# A minibinder against a bacterial SnoaL-like protein

A cysteine, the very last residue of the target chain, marks this binding site. It follows a short helix and lies near a proline-rich loop and a strand. The target is a bacterial SnoaL-like domain-containing protein, possibly just one domain of it, and the binder has 94 residues. All structures and binding outcomes here are computer predictions rather than measurements.

Target sequence: MTATELVQAYYDAFNAGDMPAFLALLSEDVVHDINQGDRQMGKAAFAAFMDKMNRCYKERLSDIVVMQSADGSRAAAEFVVHGQYLANDEGLPPAQGQTYVLPAGAFFHIHCGKIARVTNYYNLNDWVEQVC

Starting binder: GKIKLTLKYNGDLEYLFSNTSFLIKHYLPKDGKITSQKKDKDDGTVTFELTSKKGKKLTLEVTFEKDDDDDKSLVDRRKRSKKLIKALKELLAQ

The predicted pose of the binder on its target:
């Protein structure tokens, strides 16, 4: 798999709600940089994060464009998140089923045919304004 | 300094008071604080006492009026939030 094929499979698994397929694309020591949050280490931490996300939010990604470095060690994606805020996420406003739409992006490190890092970005202020 | 603001709403007023408190906290400068919050459900009013970065005491009074039109679609939360944020920034600049 090329880096772009790997990242496309990652987003396809996300949109399908297929967590086994999603997690199988990650290395055991995967690094997860949460937007405006702490760095998490390891596939178990990533899986726990996804469990929380799937409880609190319903999200579908569209308009996905994936890019990669010439040596295939890095990738980037831009996309649009279409979401609904369903259950309270600690430290955020109360959930009331609010819908939101966010332009977003991510950066990836690819190592030994696995995703070794995912770094996500979106405008948190824009999200807060849409759900308050 | 004091600003009064009137906003339209649909739905649950208690959720709206909570959302407004969060939104103000989110946009306050690092050293700014909400020092008190007074709710008046009968008037649909919440009054915030704030301190700015320099310790200046400020008041933001927000009155929520139910939308008189039969708008069963959602009130545009992004536009409402931007109005509140604009008022907060104007108050902090005083």
């Amino acid at each position: 798999m090329t880096a772009t094929e790997l990242v496309q499979a990652y987003y396809d698994a996300f949109n399908a709600g297929d967590m086994p397929a999603f997690l199988a694309l990650l290395s055991e020591d995967v690094v997860h940089d949460i937007n405006q949050g702490d760095r998490q280490m390891g596939k178990a931490a990533f899986a726990a994060f996804m469990d929380k996300m799937n409880r609190c939010y319903k999200e579908r990604l569209s308009d996905i464009v994936v890019m990669q470095s010439a040596d295939g060690s890095r990738a980037a994606a831009e996309f649009v998140v279409h979401g609904q805020y369903l259950a309270n996420d600690e430290g955020l406003p109360p959930a009331q089923g609010q819908t939101y739409v966010l332009p977003a992006g991510a950066f990836f490190h690819i190592h030994c045919g696995k995703i070794a890092r995912v770094t996500n970005y979106y405008n948190l202020n824009d999200w807060v304004e849409q759900v308050c | 300094g004091k600003i009064k603001l009137t906003l339209k709403y649909n739905g649950d007023l208690e959720y709206l008071f909570s959302n407004t408190s969060f939104l103000i906290k989110h946009y306050l400068p690092k050293d700014g604080k909400i020092t008190s919050q007074k709710k008046d459900k009968d008037d649909g009013t919440v009054t915030f006492e704030l301190t700015s970065k320099k310790g200046k005491k400020l008041t933001l009074e927000v009155t929520f009026e139910k939308d008189d039109d039969d708008d069963k679609s959602l009130v545009d939360r992004r536009k409402r939030s931007k109005k509140l944020i604009k008022a907060l920034k104007e108050l902090l600049a005083q």

Binder helix 1 faces the target's loop (Leu92 to Gln96), its terminal helix (Leu124 to Val131) and Cys132. Binder helix 2 meets the polar residues Asp126, Glu129 and Gln130, and reaches the strand at Gln98. Mutations are always in the binder, and each trial is built on and compared with the running best.

## The aromatic residues of helix 1

Trial 1 makes p.Tyr27Gln in helix 1, and predicted binding is essentially unchanged. The tyrosine lies against the target's Asn125 and hydrogen-bonds to Glu129, whereas the glutamine keeps no lasting hold on the target. Binder Ser18 newly touches target Pro94. The tyrosine seems to contribute little on balance, and the starting design remains the running best.

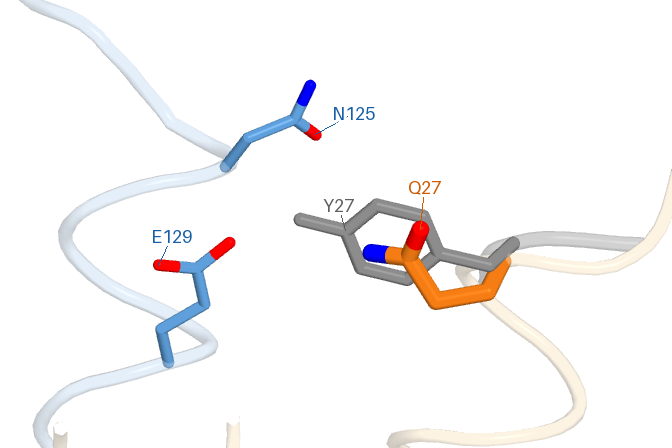
The p.Tyr27Gln mutation beside target Asn125 and Glu129, with the old side chain in gray, the new one in orange and target residues in blue. Here and below, any dashes link polar atoms that lie close in one sampled model; only those that persist from model to model count as bonds in the text.

Trial 2 tries p.Tyr27Phe, which improves predicted binding. Without the hydroxyl, the hydrogen bond is gone and the ring rests against both Asn125 and Glu129 of the target. Binder Leu74 also reaches target Val101 and Gln130. The ring may be the useful part here, with the hydroxyl costing more to shield from water than its bond repays. Phe27 is carried forward.

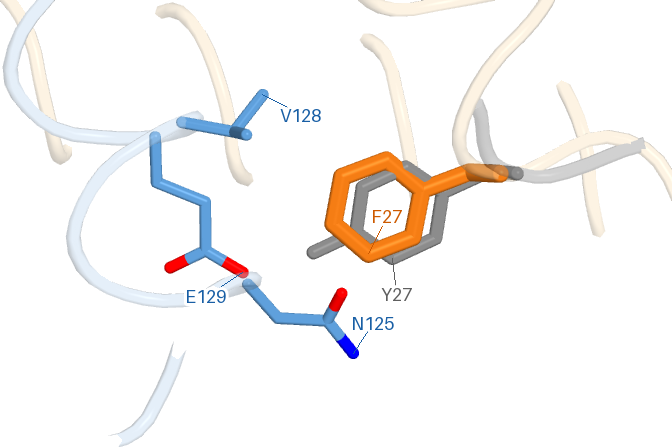
The p.Tyr27Phe mutation with target Asn125, Val128 and Glu129.

In trial 3, p.Phe22Ile in helix 1 greatly reduces predicted binding. Phenylalanine spans a nonpolar patch formed by the target's Leu92, Pro93 and Val128, while isoleucine reaches only Pro93 and Pro94. Binder Asn19 and Arg80 also lose their hydrogen bonds to the backbone of target Val131 and Cys132, and binder Arg77 no longer rests on Gln130. The shorter, branched side chain probably cannot bridge loop and helix. The mutation is dropped.

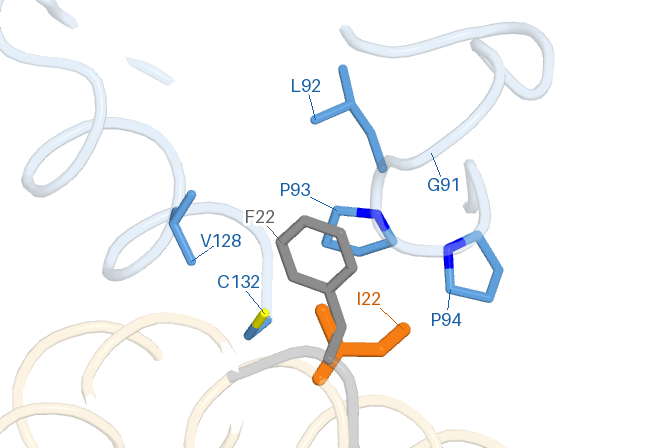
The p.Phe22Ile mutation with target Leu92, Pro93, Pro94 and Val128.

## Helix 2 and the polar face of the site

Trial 4 introduces p.Arg78Phe in helix 2, and predicted binding falls sharply. The arginine forms a salt bridge with target Asp126 and leans on Gln130. The variant cannot be placed on the target with confidence, so its contacts are unknown. A ring offers no charge to pair with the aspartate, which is a plausible cause. Arg78 stays.

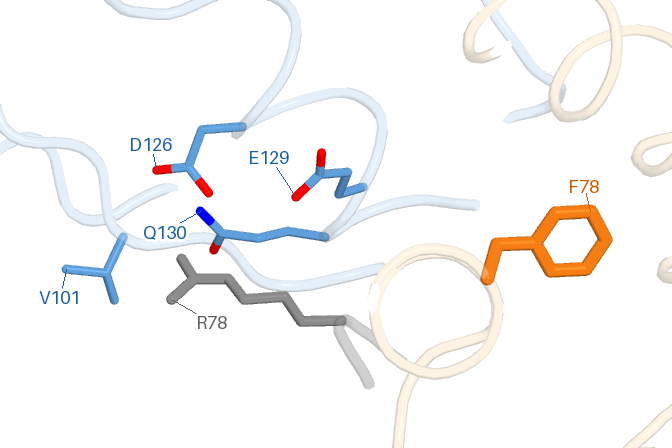
The p.Arg78Phe variant laid onto the earlier design's pose, with target Asp126, Glu129 and Gln130.

With p.Arg77Val, one residue earlier, trial 5 also strongly reduces predicted binding. Arg77 stretches along the target's Gln98 and Gln130 and hydrogen-bonds to the backbone of Thr99 and Gln130, linking strand and helix. No reliable binding arrangement emerges for valine, which has neither that reach nor side-chain hydrogen-bond donors. It is not kept.

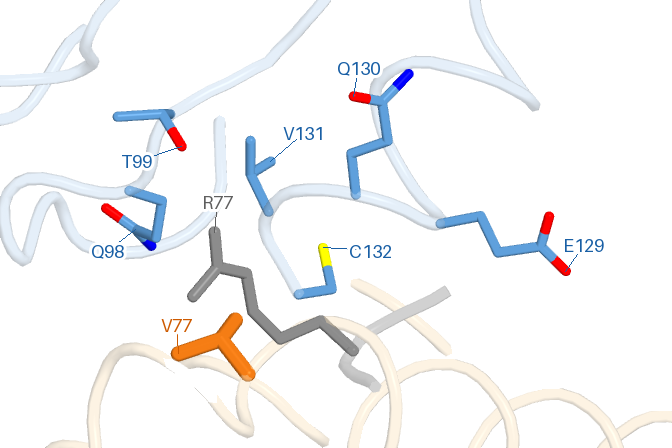
The p.Arg77Val mutation with target Gln98, Thr99 and Gln130.

Trial 6 tests p.Arg77Tyr, and predicted binding is again greatly reduced. The binder's placement is uncertain here too. Since a large residue fares as poorly as a small one, bulk alone is unlikely to be the requirement. Arginine's flexible chain and charged tip probably suit the target's backbone carbonyls better than a stiff ring does, and Arg77 remains.

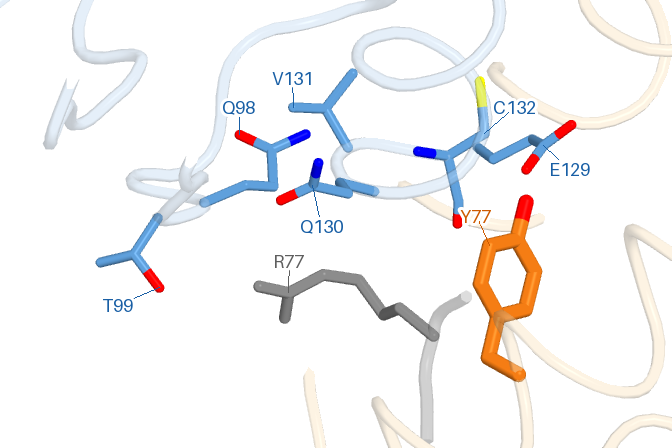
The p.Arg77Tyr variant laid onto the earlier design's pose, with target Gln98, Thr99 and Gln130.

Trial 7 makes p.Lys79Ala in helix 2, and predicted binding is improved. Neither residue makes sustained contact with the target, so the contacts do not explain the gain. Alanine favors helices, and removing a positive charge from this basic stretch might steady helix 2, but that is conjecture. Ala79 joins the running best.

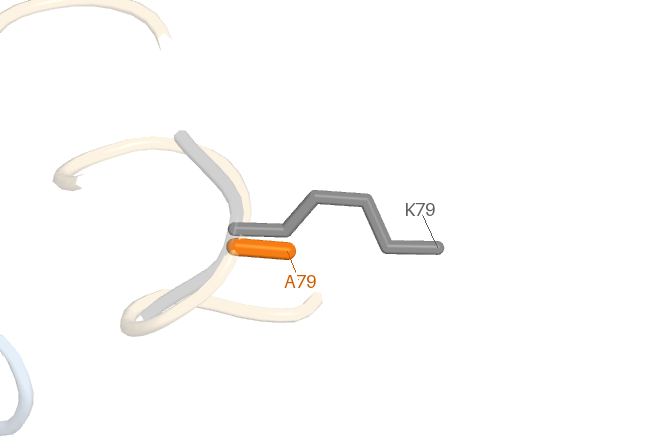
The p.Lys79Ala mutation, with no target residue near enough to be drawn.

Trial 8 combines p.Phe27Tyr, p.Lys30Asp and p.Ser81Ala, and together they greatly reduce predicted binding. Tyr27 recovers its hydrogen bond to target Glu129, and loop position 30 stays clear of the target. In helix 2, Ala81 still touches Glu129 but lacks the serine's hydrogen bond to its backbone. Binder Leu23 gains contact with target Val128. Undoing the gain of trial 2 and losing the serine's bond could both matter, but the effects cannot be separated. All three are discarded.

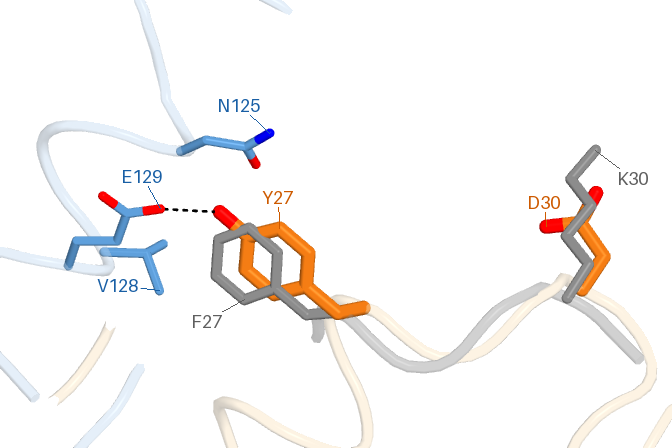
The p.Phe27Tyr and p.Lys30Asp mutations, with target Asn125, Val128 and Glu129.

Trial 9 makes p.Ser81Asn alone, which reduces predicted binding. Asparagine keeps the serine's contact and backbone hydrogen bond with target Glu129 and adds a bond to the backbone of Cys132. However, binder Ser18 comes away from target Pro94. The larger side chain may shift the binder slightly, and the extra bond brings no net benefit. Ser81 is retained.

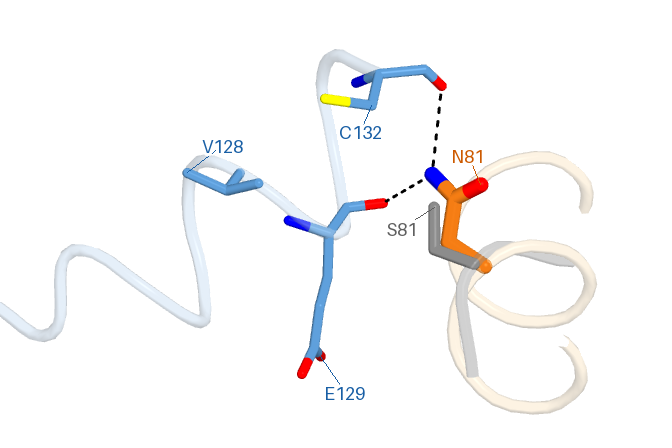
The p.Ser81Asn mutation with target Val128, Glu129 and Cys132.

## The proline-rich loop and neighboring strand

In trial 10, p.Phe22Val causes a large reduction in predicted binding. Valine touches target Pro93 and Cys132 but gives up Leu92 and Val128, and binder Tyr15 and Ser18 both leave Pro94. As with isoleucine, being nonpolar is apparently insufficient without the ring's length and breadth. Phe22 stays.

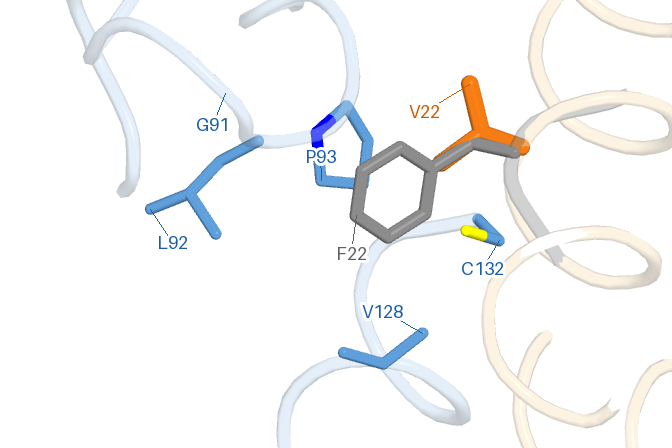
The p.Phe22Val mutation with target Leu92, Pro93, Val128 and Cys132.

Trial 11 places p.Leu74Pro near the start of helix 2, leaving predicted binding about the same. In the running best, the leucine has no persistent target contact. Proline, which often fits the first turn of a helix, settles against target Thr99, Tyr100 and Gln130, and binder Arg77 gains a hydrogen bond to the Thr99 backbone. These additions yield no clear advantage, so the mutation is not adopted.

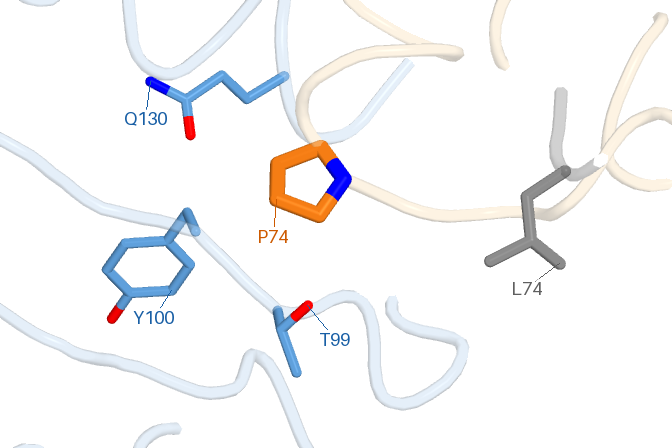
The p.Leu74Pro mutation, with the old binder laid onto the new pose, beside target Thr99, Tyr100 and Gln130.

Trial 12 joins p.Leu74Pro with p.Tyr15Gln and p.Asn19Ser in helix 1, and predicted binding improves. Gln15 meets target Pro94 and Gln96 as the tyrosine does, and Ser19 keeps the asparagine's contact with Cys132. Pro74 and Arg77 repeat the gains in contact of trial 11, and binder Arg78 adds a backbone-to-backbone hydrogen bond with target Glu129. Because proline alone is neutral, at least one helix 1 mutation appears necessary, perhaps because a smaller side chain lets the binder seat better. All three are carried forward.

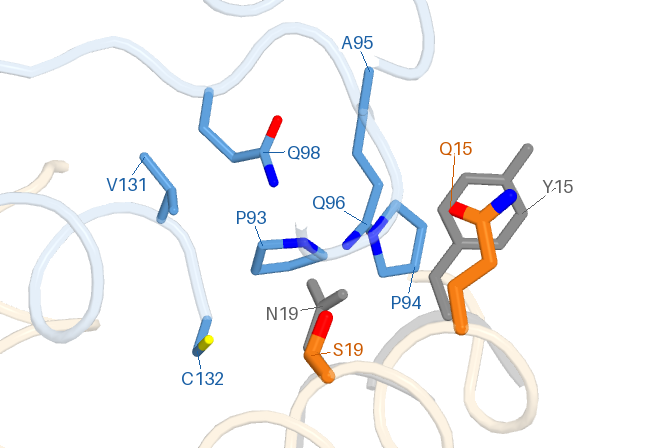
The p.Asn19Ser and p.Tyr15Gln mutations with target Pro94, Gln96 and Cys132.

Trial 13 brings p.His26Tyr, p.Pro74Asn and p.Lys82Asn, with no appreciable change in predicted binding. In helix 1, Tyr26 preserves the histidine's contacts with target Leu124 and Val128 and its hydrogen bond to Asn125, and lies closer along Asn125. In helix 2, Asn74 loses the proline's contacts, and Asn82 only grazes target Glu129, where lysine forms a salt bridge. Binder Arg77 leaves Val131 and trades its backbone bonds with Thr99 and Gln130 for bonds to Gln96 and the Cys132 backbone. Gains and losses may cancel, and the running best stands.

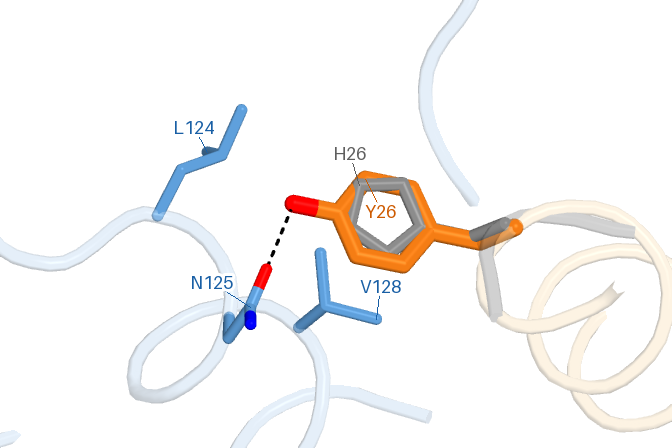
The p.His26Tyr mutation with target Leu124, Asn125 and Val128.

After p.Ser19Arg in trial 14, predicted binding is much the same. Serine touches only target Cys132, while arginine also extends over Pro93 and Pro94 and hydrogen-bonds to Gln96. Meanwhile binder Gln15 loses Gln96, and Pro74 loses Thr99 and Gln130. The long side chain seems to redistribute contact more than add to it. Ser19 remains.

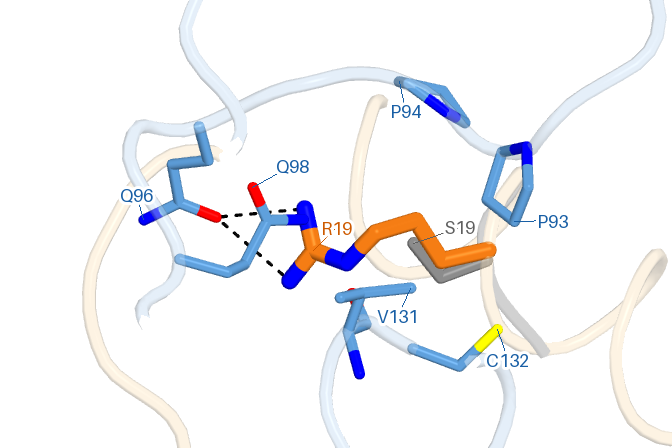
The p.Ser19Arg mutation with target Pro93, Pro94, Gln96 and Cys132.

## Outlying positions and the helix faces

Trial 15 makes p.Lys38Thr in the binder's second strand, and predicted binding is effectively unchanged. Threonine generally suits strands, but neither residue engages the target, consistent with a neutral result. The mutation is not kept.

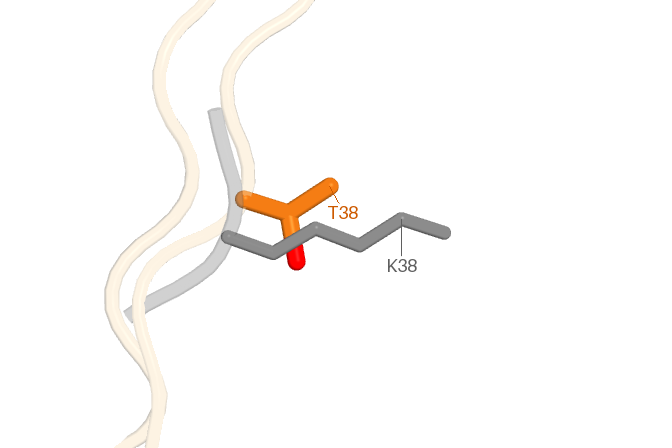
The p.Lys38Thr mutation, with no target residue within drawing range.

Predicted binding is reduced by p.Phe27Gln in trial 16. The ring's contacts with target Asn125 and Glu129 disappear, and glutamine forms nothing stable in their place. This agrees with trials 1 and 2: glutamine roughly matches tyrosine, and phenylalanine outperforms both. A nonpolar face appears to suit these polar neighbors, whose side chains also offer carbon surface. Phe27 stays.

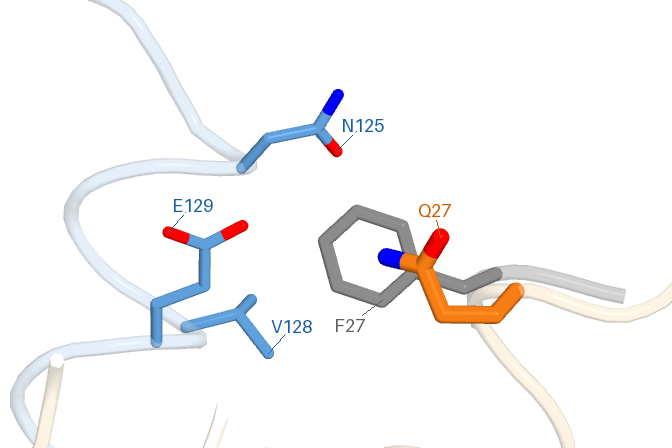
The p.Phe27Gln mutation with target Asn125, Val128 and Glu129.

Trial 17 tests p.Lys72Ser in the loop before helix 2, and predicted binding holds about level. Neither side chain has a regular partner on the target. Together with trial 15, this suggests that removing an outlying lysine is not enough to reproduce the gain at position 79. The running best is unaltered.

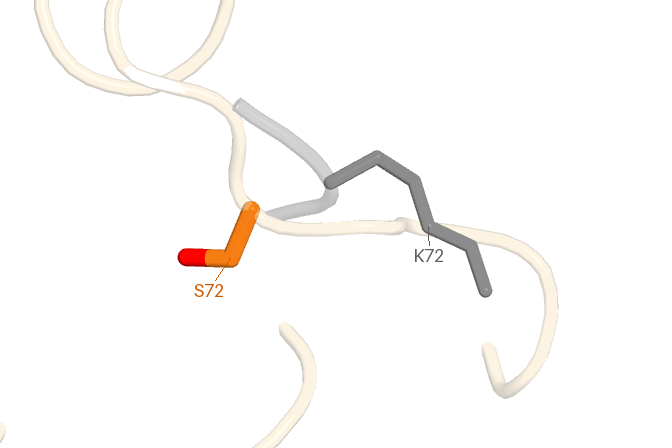
The p.Lys72Ser mutation, with no target residue close enough to show.

In trial 18, p.Ser19Phe reduces predicted binding by a wide margin. Serine sits against target Cys132, but the variant has no dependable position on the target. Arginine is tolerated here, so size alone is an unlikely explanation. A rigid ring may crowd the target's chain end where a flexible side chain can bend away. Ser19 is kept.

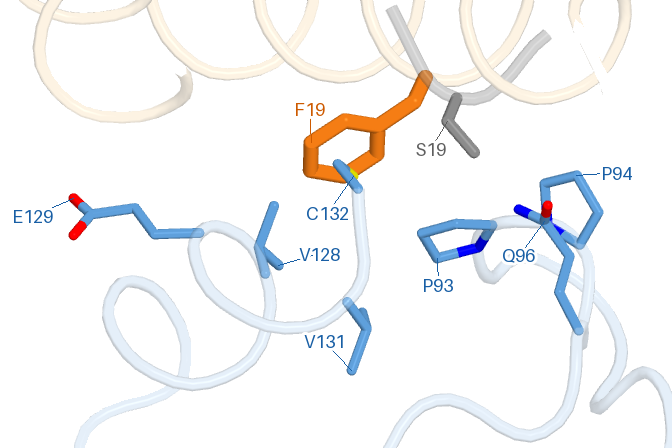
The p.Ser19Phe variant laid onto the earlier design's pose, with target Pro93, Pro94, Val131 and Cys132.

Trial 19 combines p.Phe27Leu, p.Pro74Lys and p.Arg80Asp, and predicted binding is greatly reduced. Leu27 leaves target Asn125 and merely brushes Glu129, while Lys74 retains only Thr99 of the proline's partners. In helix 2, Asp80 loses the arginine's hydrogen bond to the Cys132 backbone and might be repelled by the chain's terminal carboxylate. Binder Arg77 also loses its hold on Thr99 and Gln130. Binder Phe22, His26 and Val75 gain contact with target Cys132, Asn125 and Gln98 respectively, without making up the loss. No single mutation can be blamed, and none is kept.

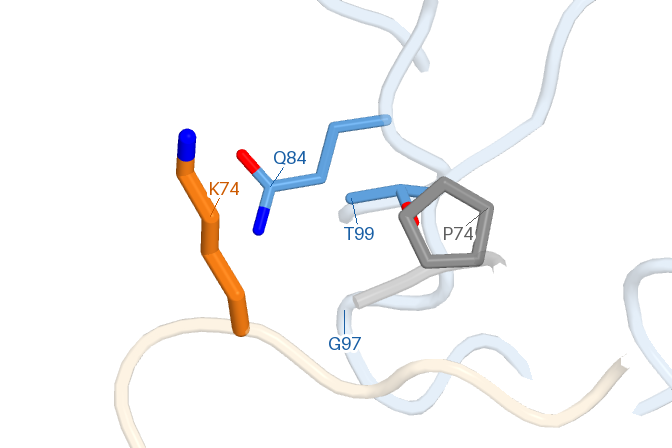
The p.Pro74Lys mutation, with the old binder laid onto the new pose, near target Gln84, Gly97 and Thr99.

## The complete interface

The best design overall comes from trial 12 and carries p.Tyr15Gln, p.Asn19Ser, p.Tyr27Phe, p.Leu74Pro and p.Lys79Ala. Its predicted binding is greatly improved over the start, and its interface is modelled with confidence.

Final binder: GKIKLTLKYNGDLEQLFSSTSFLIKHFLPKDGKITSQKKDKDDGTVTFELTSKKGKKLTLEVTFEKDDDDDKSPVDRRARSKKLIKALKELLAQ

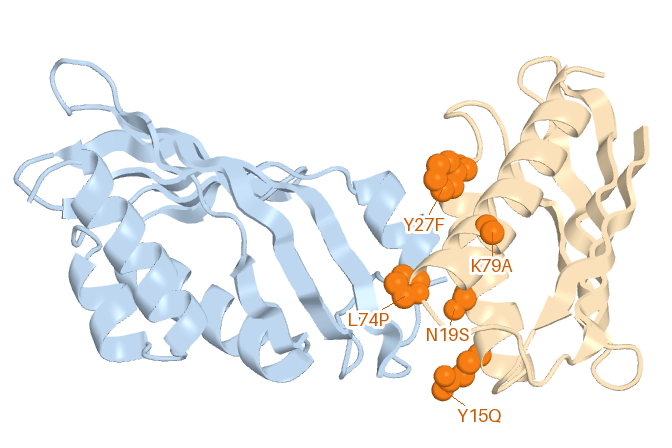
The final complex, with the target in pale blue, the binder in pale orange and side chains that differ from the start as orange spheres.

On helix 1, the predictions favor a broad ring at binder Phe22, spanning target Leu92, Pro93 and Val128, and a nonpolar ring at Phe27, against Asn125 and Glu129. Position 26 bonds to Asn125 as either histidine or tyrosine. Position 19 accepts a small or flexible polar residue beside Cys132.

On helix 2, they favor binder Arg77 for the target's Thr99 and Gln130 backbone, Arg78 for Asp126, and a small hydrogen-bonding Ser81 against Glu129. Arg80, bonded to the Cys132 backbone, is prudent to keep, although it is never changed alone. Ala79 is favored without touching the target, while Gln15, Ser19 and Pro74 show their benefit only as a set.

The predictions argue against shorter branched residues at 22, glutamine or tyrosine at 27, a rigid ring at 19, asparagine at 81, and the uncharged replacements tried for Arg77 and Arg78. An added hydrogen bond or wider contact does not by itself improve predicted binding at this site.